# Shaping a minibinder against a DUF1090 protein

The target is a DUF1090 domain-containing protein from Betaproteobacteria, and the sequence used may be just one domain of it. Its binding site lies on helices and combines an acidic patch, exposed arginines and some nonpolar surface.

Target sequence: MKRSVWCLSAVLSVMALPAWADNPACQYRAAEIQNQINYARQHGNVHRERGLERALANVQMHCRDADLLRDVQEDIREQEEDIQERLDEIAEKRAEGRQDKVEKLEKKLERDRAKLEQLQDELKELQALGAQ

The binder has 66 residues and meets the site with two helices.

Starting sequence: NSEGYSEPEKAMFYRMLEILLRLMDELDGAARAAEAAGASSSRVRRIRKRRRKYWRMFMRIAALLQ

Predicted complex (target, then binder):
Amino acid sequence: MKRSVWCLSAVLSVMALPAWADNPACQYRAAEIQNQINYARQHGNVHRERGLERALANVQMHCRDADLLRDVQEDIREQEEDIQERLDEIAEKRAEGRQDKVEKLEKKLERDRAKLEQLQDELKELQALGAQ
Amino acid sequence: NSEGYSEPEKAMFYRMLEILLRLMDELDGAARAAEAAGASSSRVRRIRKRRRKYWRMFMRIAALLQ
């Protein structure tokens, strides 16, 4: 029951950021890392805390929302090209009568499409966070 | 939200986060080393793409634990 309610708090936390915040999607990432730092510190896990502090510093110094958007859009374009190449390969093997290969390739295509959907969801999430 | 997970399940998720952090650190170093060595932009881009994959996994697991 609670597991299926997908963490109501996460979306609400993001929506609380002011519209004028610099790099709001990057700030969401930083906030999640800070939460994990707090947990590791609370439980005395010094090794995990140290790794998380490096990740936080990296985000604070280098993360830009424009870069996140550009990267996911490029990943989407590349995934769309991969899907087209897969479709062409399937058409070729079907024309050759290689049904055994067609079936294997169709399973790969299913995974390719699921990955595209995940990338498209990430783009929507970045935009909802206010990334520009 | 972690309220419905057992202690062994939570321990597994936290171990996964730790592994992902290490992998991302290694990829950050690999990207910097490749740039310093004059590697092609496509090589550096592939390293950074793999790092983004691990970051997406990290964020999803972290959200499950909130």

All structures and outcomes here come from computation, with no experiment behind them. Each trial mutates the best design so far, called the baseline, and is compared with it.

## Contacts along both binder helices

What happens when G4N, Y14W and W55Q are made together? The binder's loop residue G4 has no steady contact, Y14 rests on target Y39, and W55 lies against target R29 and I33. The modelled interface deteriorates, and the binder can no longer be placed reliably. Losing the broad ring of W55 is a plausible cause, but the three effects cannot be separated.

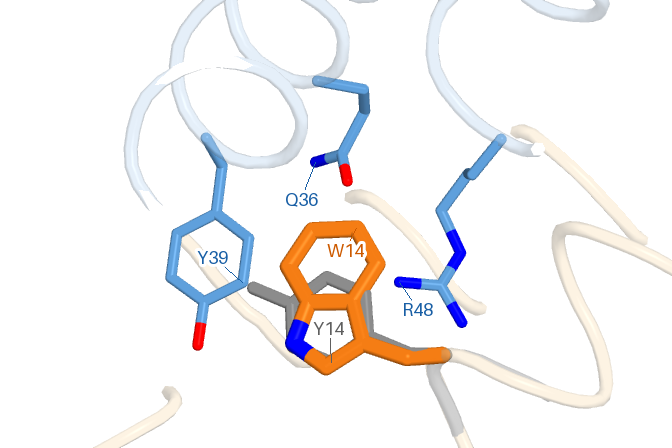
Y14W near target Q36, Y39 and R48, overlaid on the earlier pose, with the old side chain gray, the new one orange and target residues blue. In every panel, a dashed line is a polar contact in that particular model; the text goes by what most predictions agree on, which may be fewer bonds.

What does E18D do on the first helix, where the glutamate only grazes target R48? The modelled interface improves greatly, and D18 enters the baseline. The aspartate packs against R48 and forms a salt bridge with it, while binder L21 gains contact with target G51. Since the charge is unchanged, the shorter side chain probably holds its carboxylate in a better place.

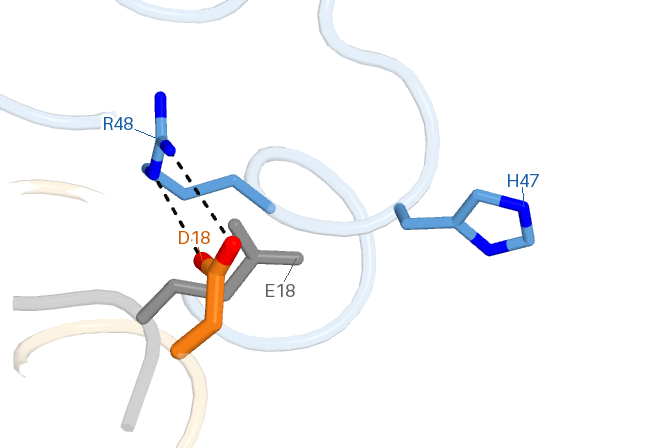
E18D with target H47 and R48.

How does L21N fare, given that the leucine sits against target G51 and L52? It is predicted to be strongly deleterious, and no dependable pose emerges. Asparagine is close to leucine in size, but this nonpolar patch likely offers its amide little to bond with.

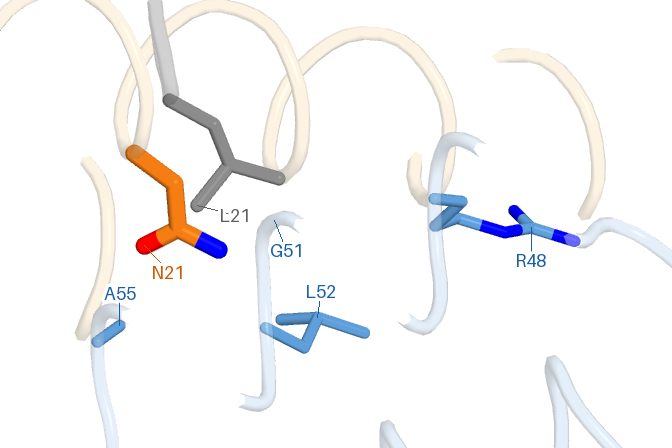
L21N with target R48, G51, L52 and A55.

## The second helix and the acidic patch

What follows from R52P, at an arginine that lies on target D71 and forms salt bridges with D71 and D75? The modelled interface deteriorates sharply, leaving the binder's position uncertain. Proline removes the charge and lacks the backbone NH that a helix needs, so both pairing and helix shape may suffer.

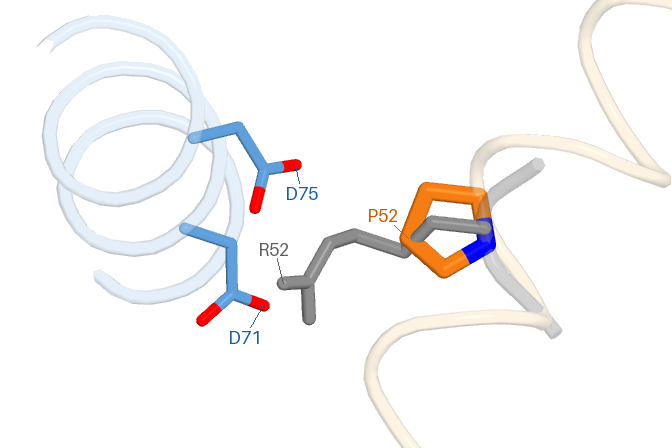
R52P with target D71 and D75, overlaid on the earlier pose.

How does R56K affect a residue that bridges target D75 and E122 and leans on L119? The mutation is predicted to be highly deleterious, with no trustworthy pose. Lysine keeps the charge, but its single amino group probably cannot span two carboxylates as arginine's broad guanidinium does.

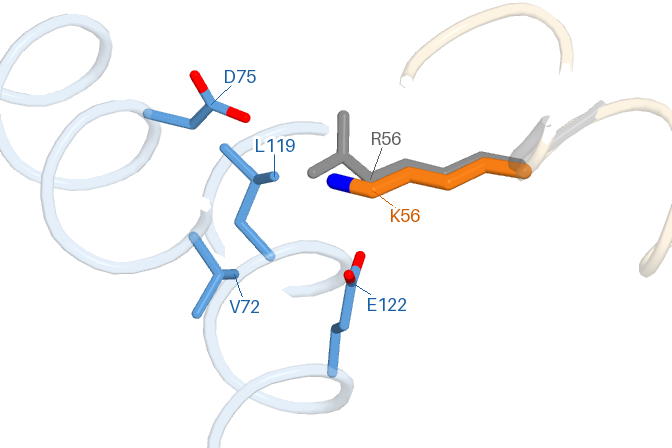
R56K with target V72, D75, L119 and E122, overlaid on the earlier pose.

What comes of K53E, at a lysine with no steady target contact? The modelled interface improves, so E53 is kept. The glutamate has no steady partner in this model either, and direct contacts do not explain the gain. It may ease repulsion within a helix crowded with positive charges.

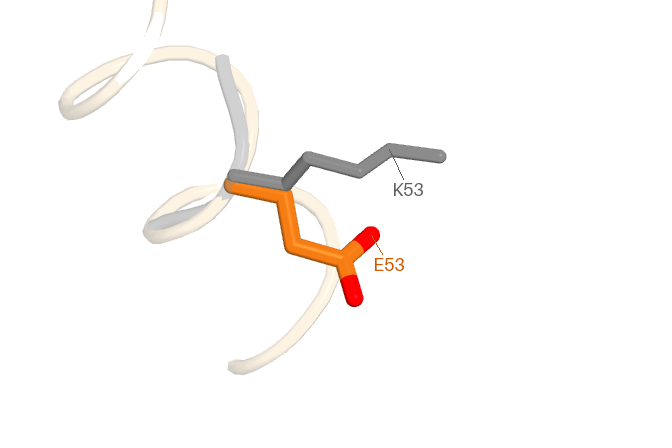
K53E, with no target residue close enough to draw.

## Charge pairs on both helices

What is the combined effect of D18E, R45E and K49R? In the baseline, D18 pairs with target R48, R45 packs and pairs with target E74, and K49 pairs with target E78. The modelled interface deteriorates severely. E18 only brushes target H47 and R48, and E45 has no steady contact. R49 bridges target D75, E78 and D82, but also approaches the positive K115. Undoing E18D probably contributes, although no mutation's share is isolated.

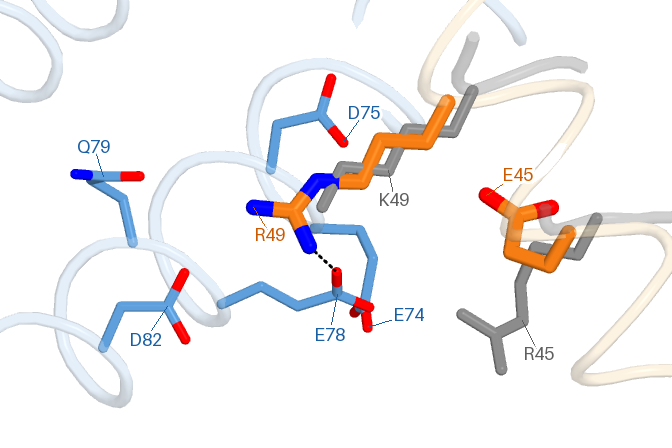
K49R and R45E with target E74, D75, E78, Q79 and D82.

How does the design respond to D18P, which replaces the aspartate paired with target R48? The prediction is strongly deleterious. Proline still touches R48, and binder L17 and R56 gain packing on target Q36 and E122 respectively, but the salt bridge is gone. Together with the glutamate result, this suggests a need for a precisely placed charge, though proline may also distort the helix.

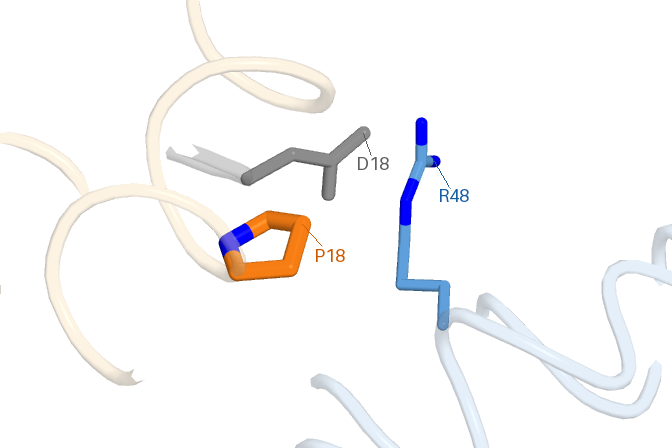
D18P with target R48.

What does K49P do where the lysine pairs with target E78? The modelled interface deteriorates. P49 has no steady contact, and the bridge from binder R45 to target E74 also disappears. Lost charge and a disturbed helix could both be responsible.

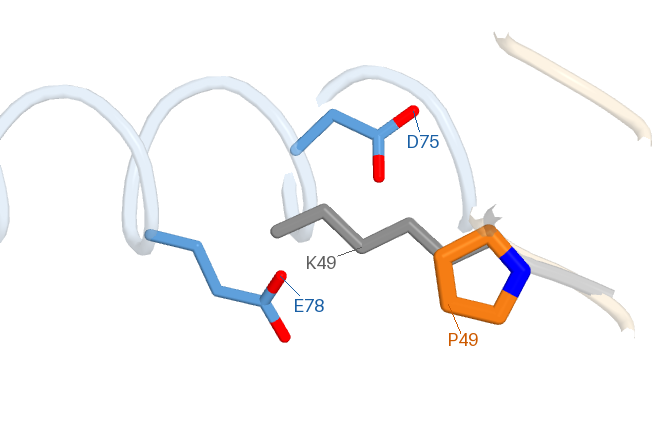
K49P with target D75 and E78.

How does R52N fare at the arginine that bridges target D71 and D75? It is predicted to be deleterious. Asparagine hydrogen-bonds to D71, and binder R45 and K49 pick up contacts with D75, but binder D25 loses its bridge to target R54 and binder R56 leaves target L119. A short, neutral amide apparently cannot replace a long, charged side chain here.

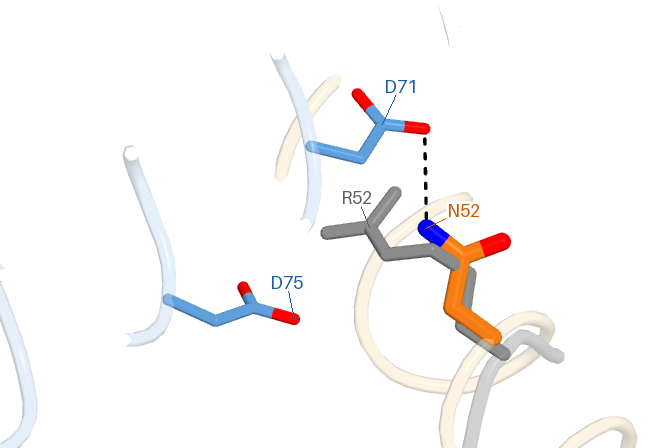
R52N with target D71 and D75.

## The first helix and its neighbours

What happens with Y14Q, where the tyrosine rests on target Y39 and R48? The modelled interface improves, and Q14 is carried forward. It makes hydrogen bonds to R48, one involving backbone. Binder L17 also gains packing on R48, and binder Q66 hydrogen-bonds to target Q36. The new bonds may help, as may removing a bulky ring.

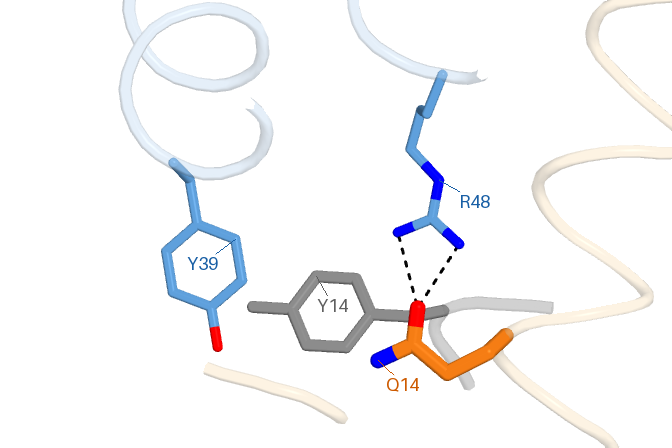
Y14Q with target Y39 and R48.

What does A11E do at a position with no steady target contact? It is predicted to be neutral, so A11 stays. The glutamate finds no partner, which probably explains the indifference. Elsewhere, binder D18 gains packing on target H47, while binder K49 loses packing on target E78.

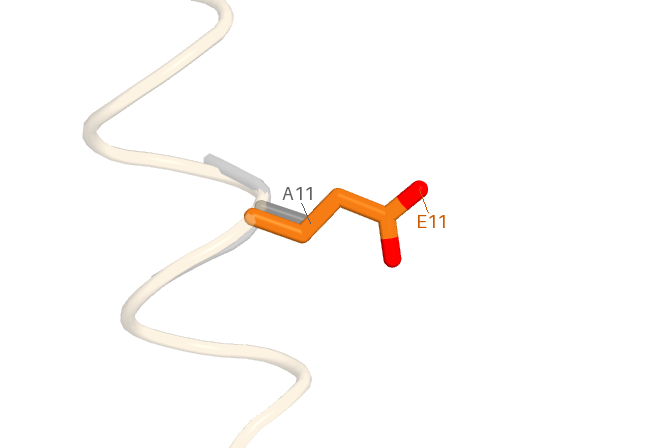
A11E, with no target residue close enough to draw.

How do L21I, D25E and A62L act together? Binder L21 lies on target R48, G51 and L52, D25 pairs with target R54, and A62 hardly reaches target Q36. The set is predicted to be beneficial, and all three join the baseline. The pose shifts: I21 covers G51, L52 and A55, E25 keeps the R54 bridge, and L62 packs on Q36. Binder W55 and R56 gain packing, while Q14 trades its backbone hydrogen bond for packing. A closer fit may explain the gain, but no single mutation can take credit.

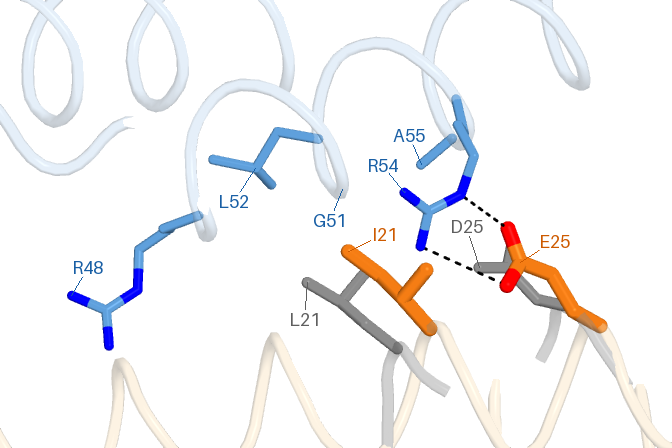
L21I and D25E with target R48, G51, L52, R54 and A55.

What results from R15E, at an arginine that just skims target R48? The modelled interface is essentially unchanged, and R15 remains. The glutamate likewise only skims R48, so the position seems too peripheral for its charge to matter much.

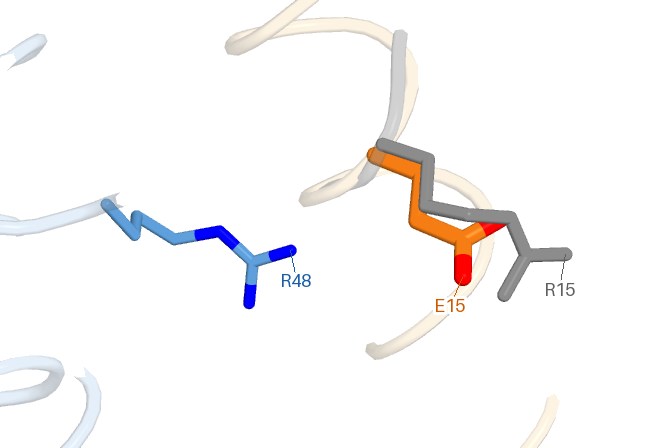
R15E with target R48.

## Around target E78 and R48

What is the effect of K49D on the lysine paired with target E78? The modelled interface deteriorates markedly. D49 has no steady contact, and the pose moves. Some new packing appears, but binder R52 loses its packing on target D71 and its bridge to D75. Repulsion from the acidic patch is a likely cause, and would explain why aspartate costs more than uncharged proline did.

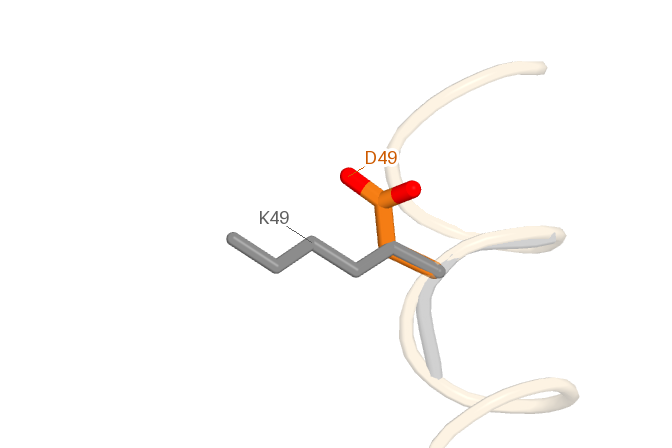
K49D, with the old binder overlaid on the new pose and no target residue close enough to draw.

How does Q14G fare, where the glutamine packs against target R48? The prediction is neutral, and Q14 is retained. Glycine makes a backbone hydrogen bond to R48, while binder M59 and L62 gain contact with target E32 and I33 respectively. The glutamine side chain thus looks dispensable, suggesting that Y14Q helped mainly by removing tyrosine.

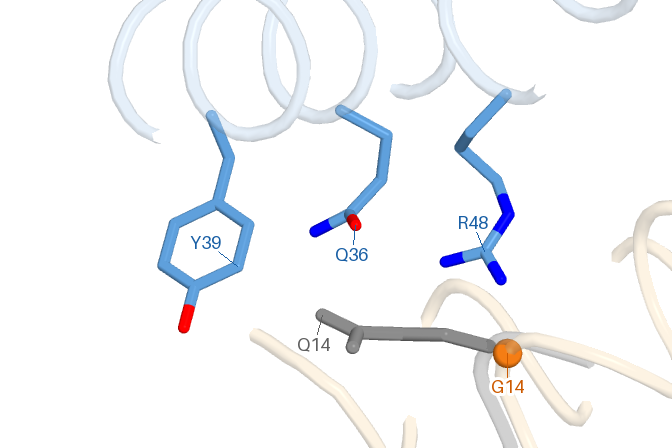
Q14G with target Q36, Y39 and R48.

What do R15E, E26A and A31L do as a group? Binder R15 grazes target R48, while E26 and A31 have no steady contacts. The modelled interface holds roughly level, and the baseline stands. This time E15 forms a salt bridge with R48, whereas A26 and L31 stay out of contact. Packing around binder I21 and W55 is reshuffled. The extra bridge may add little because binder D18 already pairs with that arginine.

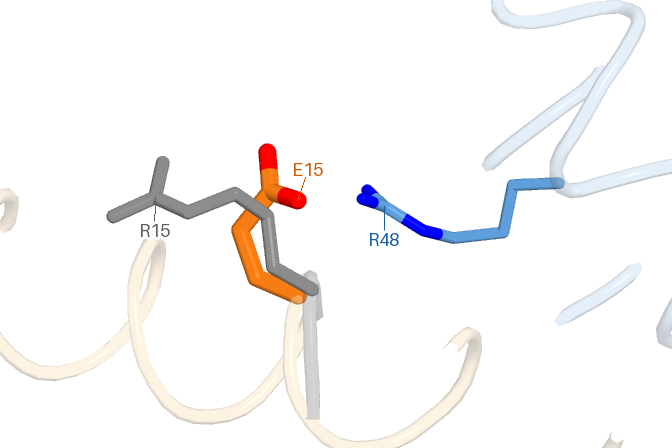
R15E with target R48.

## The far end of the second helix

What happens with R56M, at the arginine that bridges target D75 and E122 and packs on L119 and E122? The mutation is predicted to be severely deleterious. Methionine keeps the L119 contact but loses both bridges. Taken with the lysine result, this implies that neither length nor charge is enough, and that the guanidinium group itself matters.

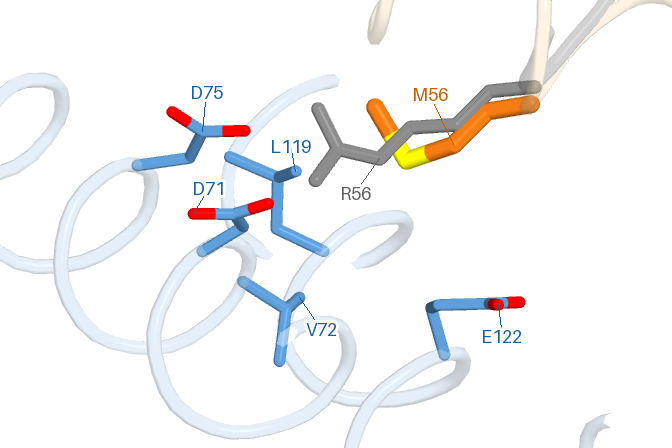
R56M with target D71, V72, D75, L119 and E122.

How does M59L affect the methionine lying against target R29? It is predicted to be neutral, so M59 stays. Leucine packs on the same arginine, and binder Q14 regains its backbone hydrogen bond to target R48. Either nonpolar side chain seems able to cover this spot.

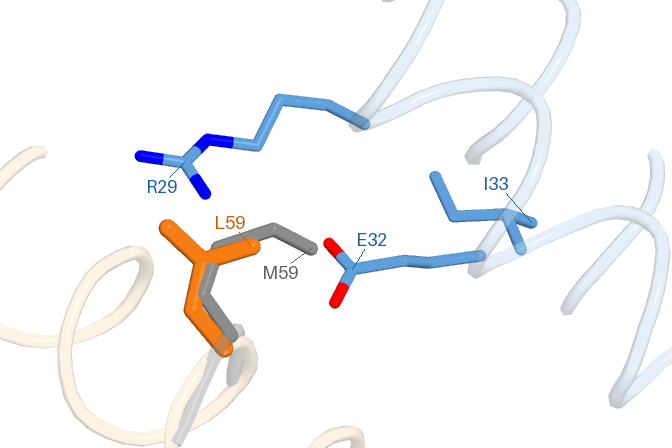
M59L with target R29, E32 and I33.

## What this target wants from a binder

The best design carries Y14Q, E18D, L21I, D25E, K53E and A62L. Its modelled interface is greatly improved over the start and is predicted with confidence.

Final sequence: NSEGYSEPEKAMFQRMLDILIRLMEELDGAARAAEAAGASSSRVRRIRKRRREYWRMFMRILALLQ

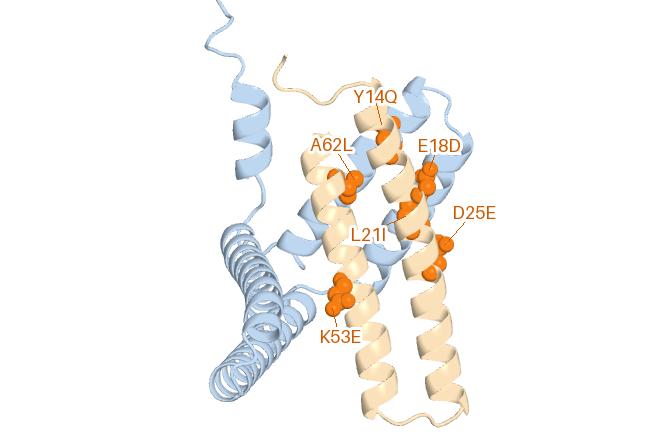
The whole final complex, with the target pale blue, the binder pale orange and side chains that differ from the start as orange spheres.

On the binder's second helix, the predictions favor positive charges facing the acidic patch: K49 for target E78, R52 for target D71 and D75, and R56 for target D75 and E122. Binder E53 pairs with target K115 in the final model, although that contact was absent when the mutation first helped.

On the first helix, they favor aspartate at 18 against target R48, and a nonpolar residue at 21 over target G51 and L52. An acid at 25 pairs with target R54. At 14, glutamine is preferred to tyrosine, and glycine does about as well.

Large nonpolar side chains complete the modelled interface. Binder W55 covers target R29, I33 and V59, F58 meets target I33 and L52, and L62 and L65 rest on target Q36, though none of these was tested alone. Position 59 accepts methionine or leucine.

The predictions argue against proline at 18, 49 or 52, asparagine at 21 or 52, aspartate at 49, and lysine or methionine at 56. Keeping the charge is no guarantee, because at 18 and 56 the length and shape of the side chain appear to matter greatly.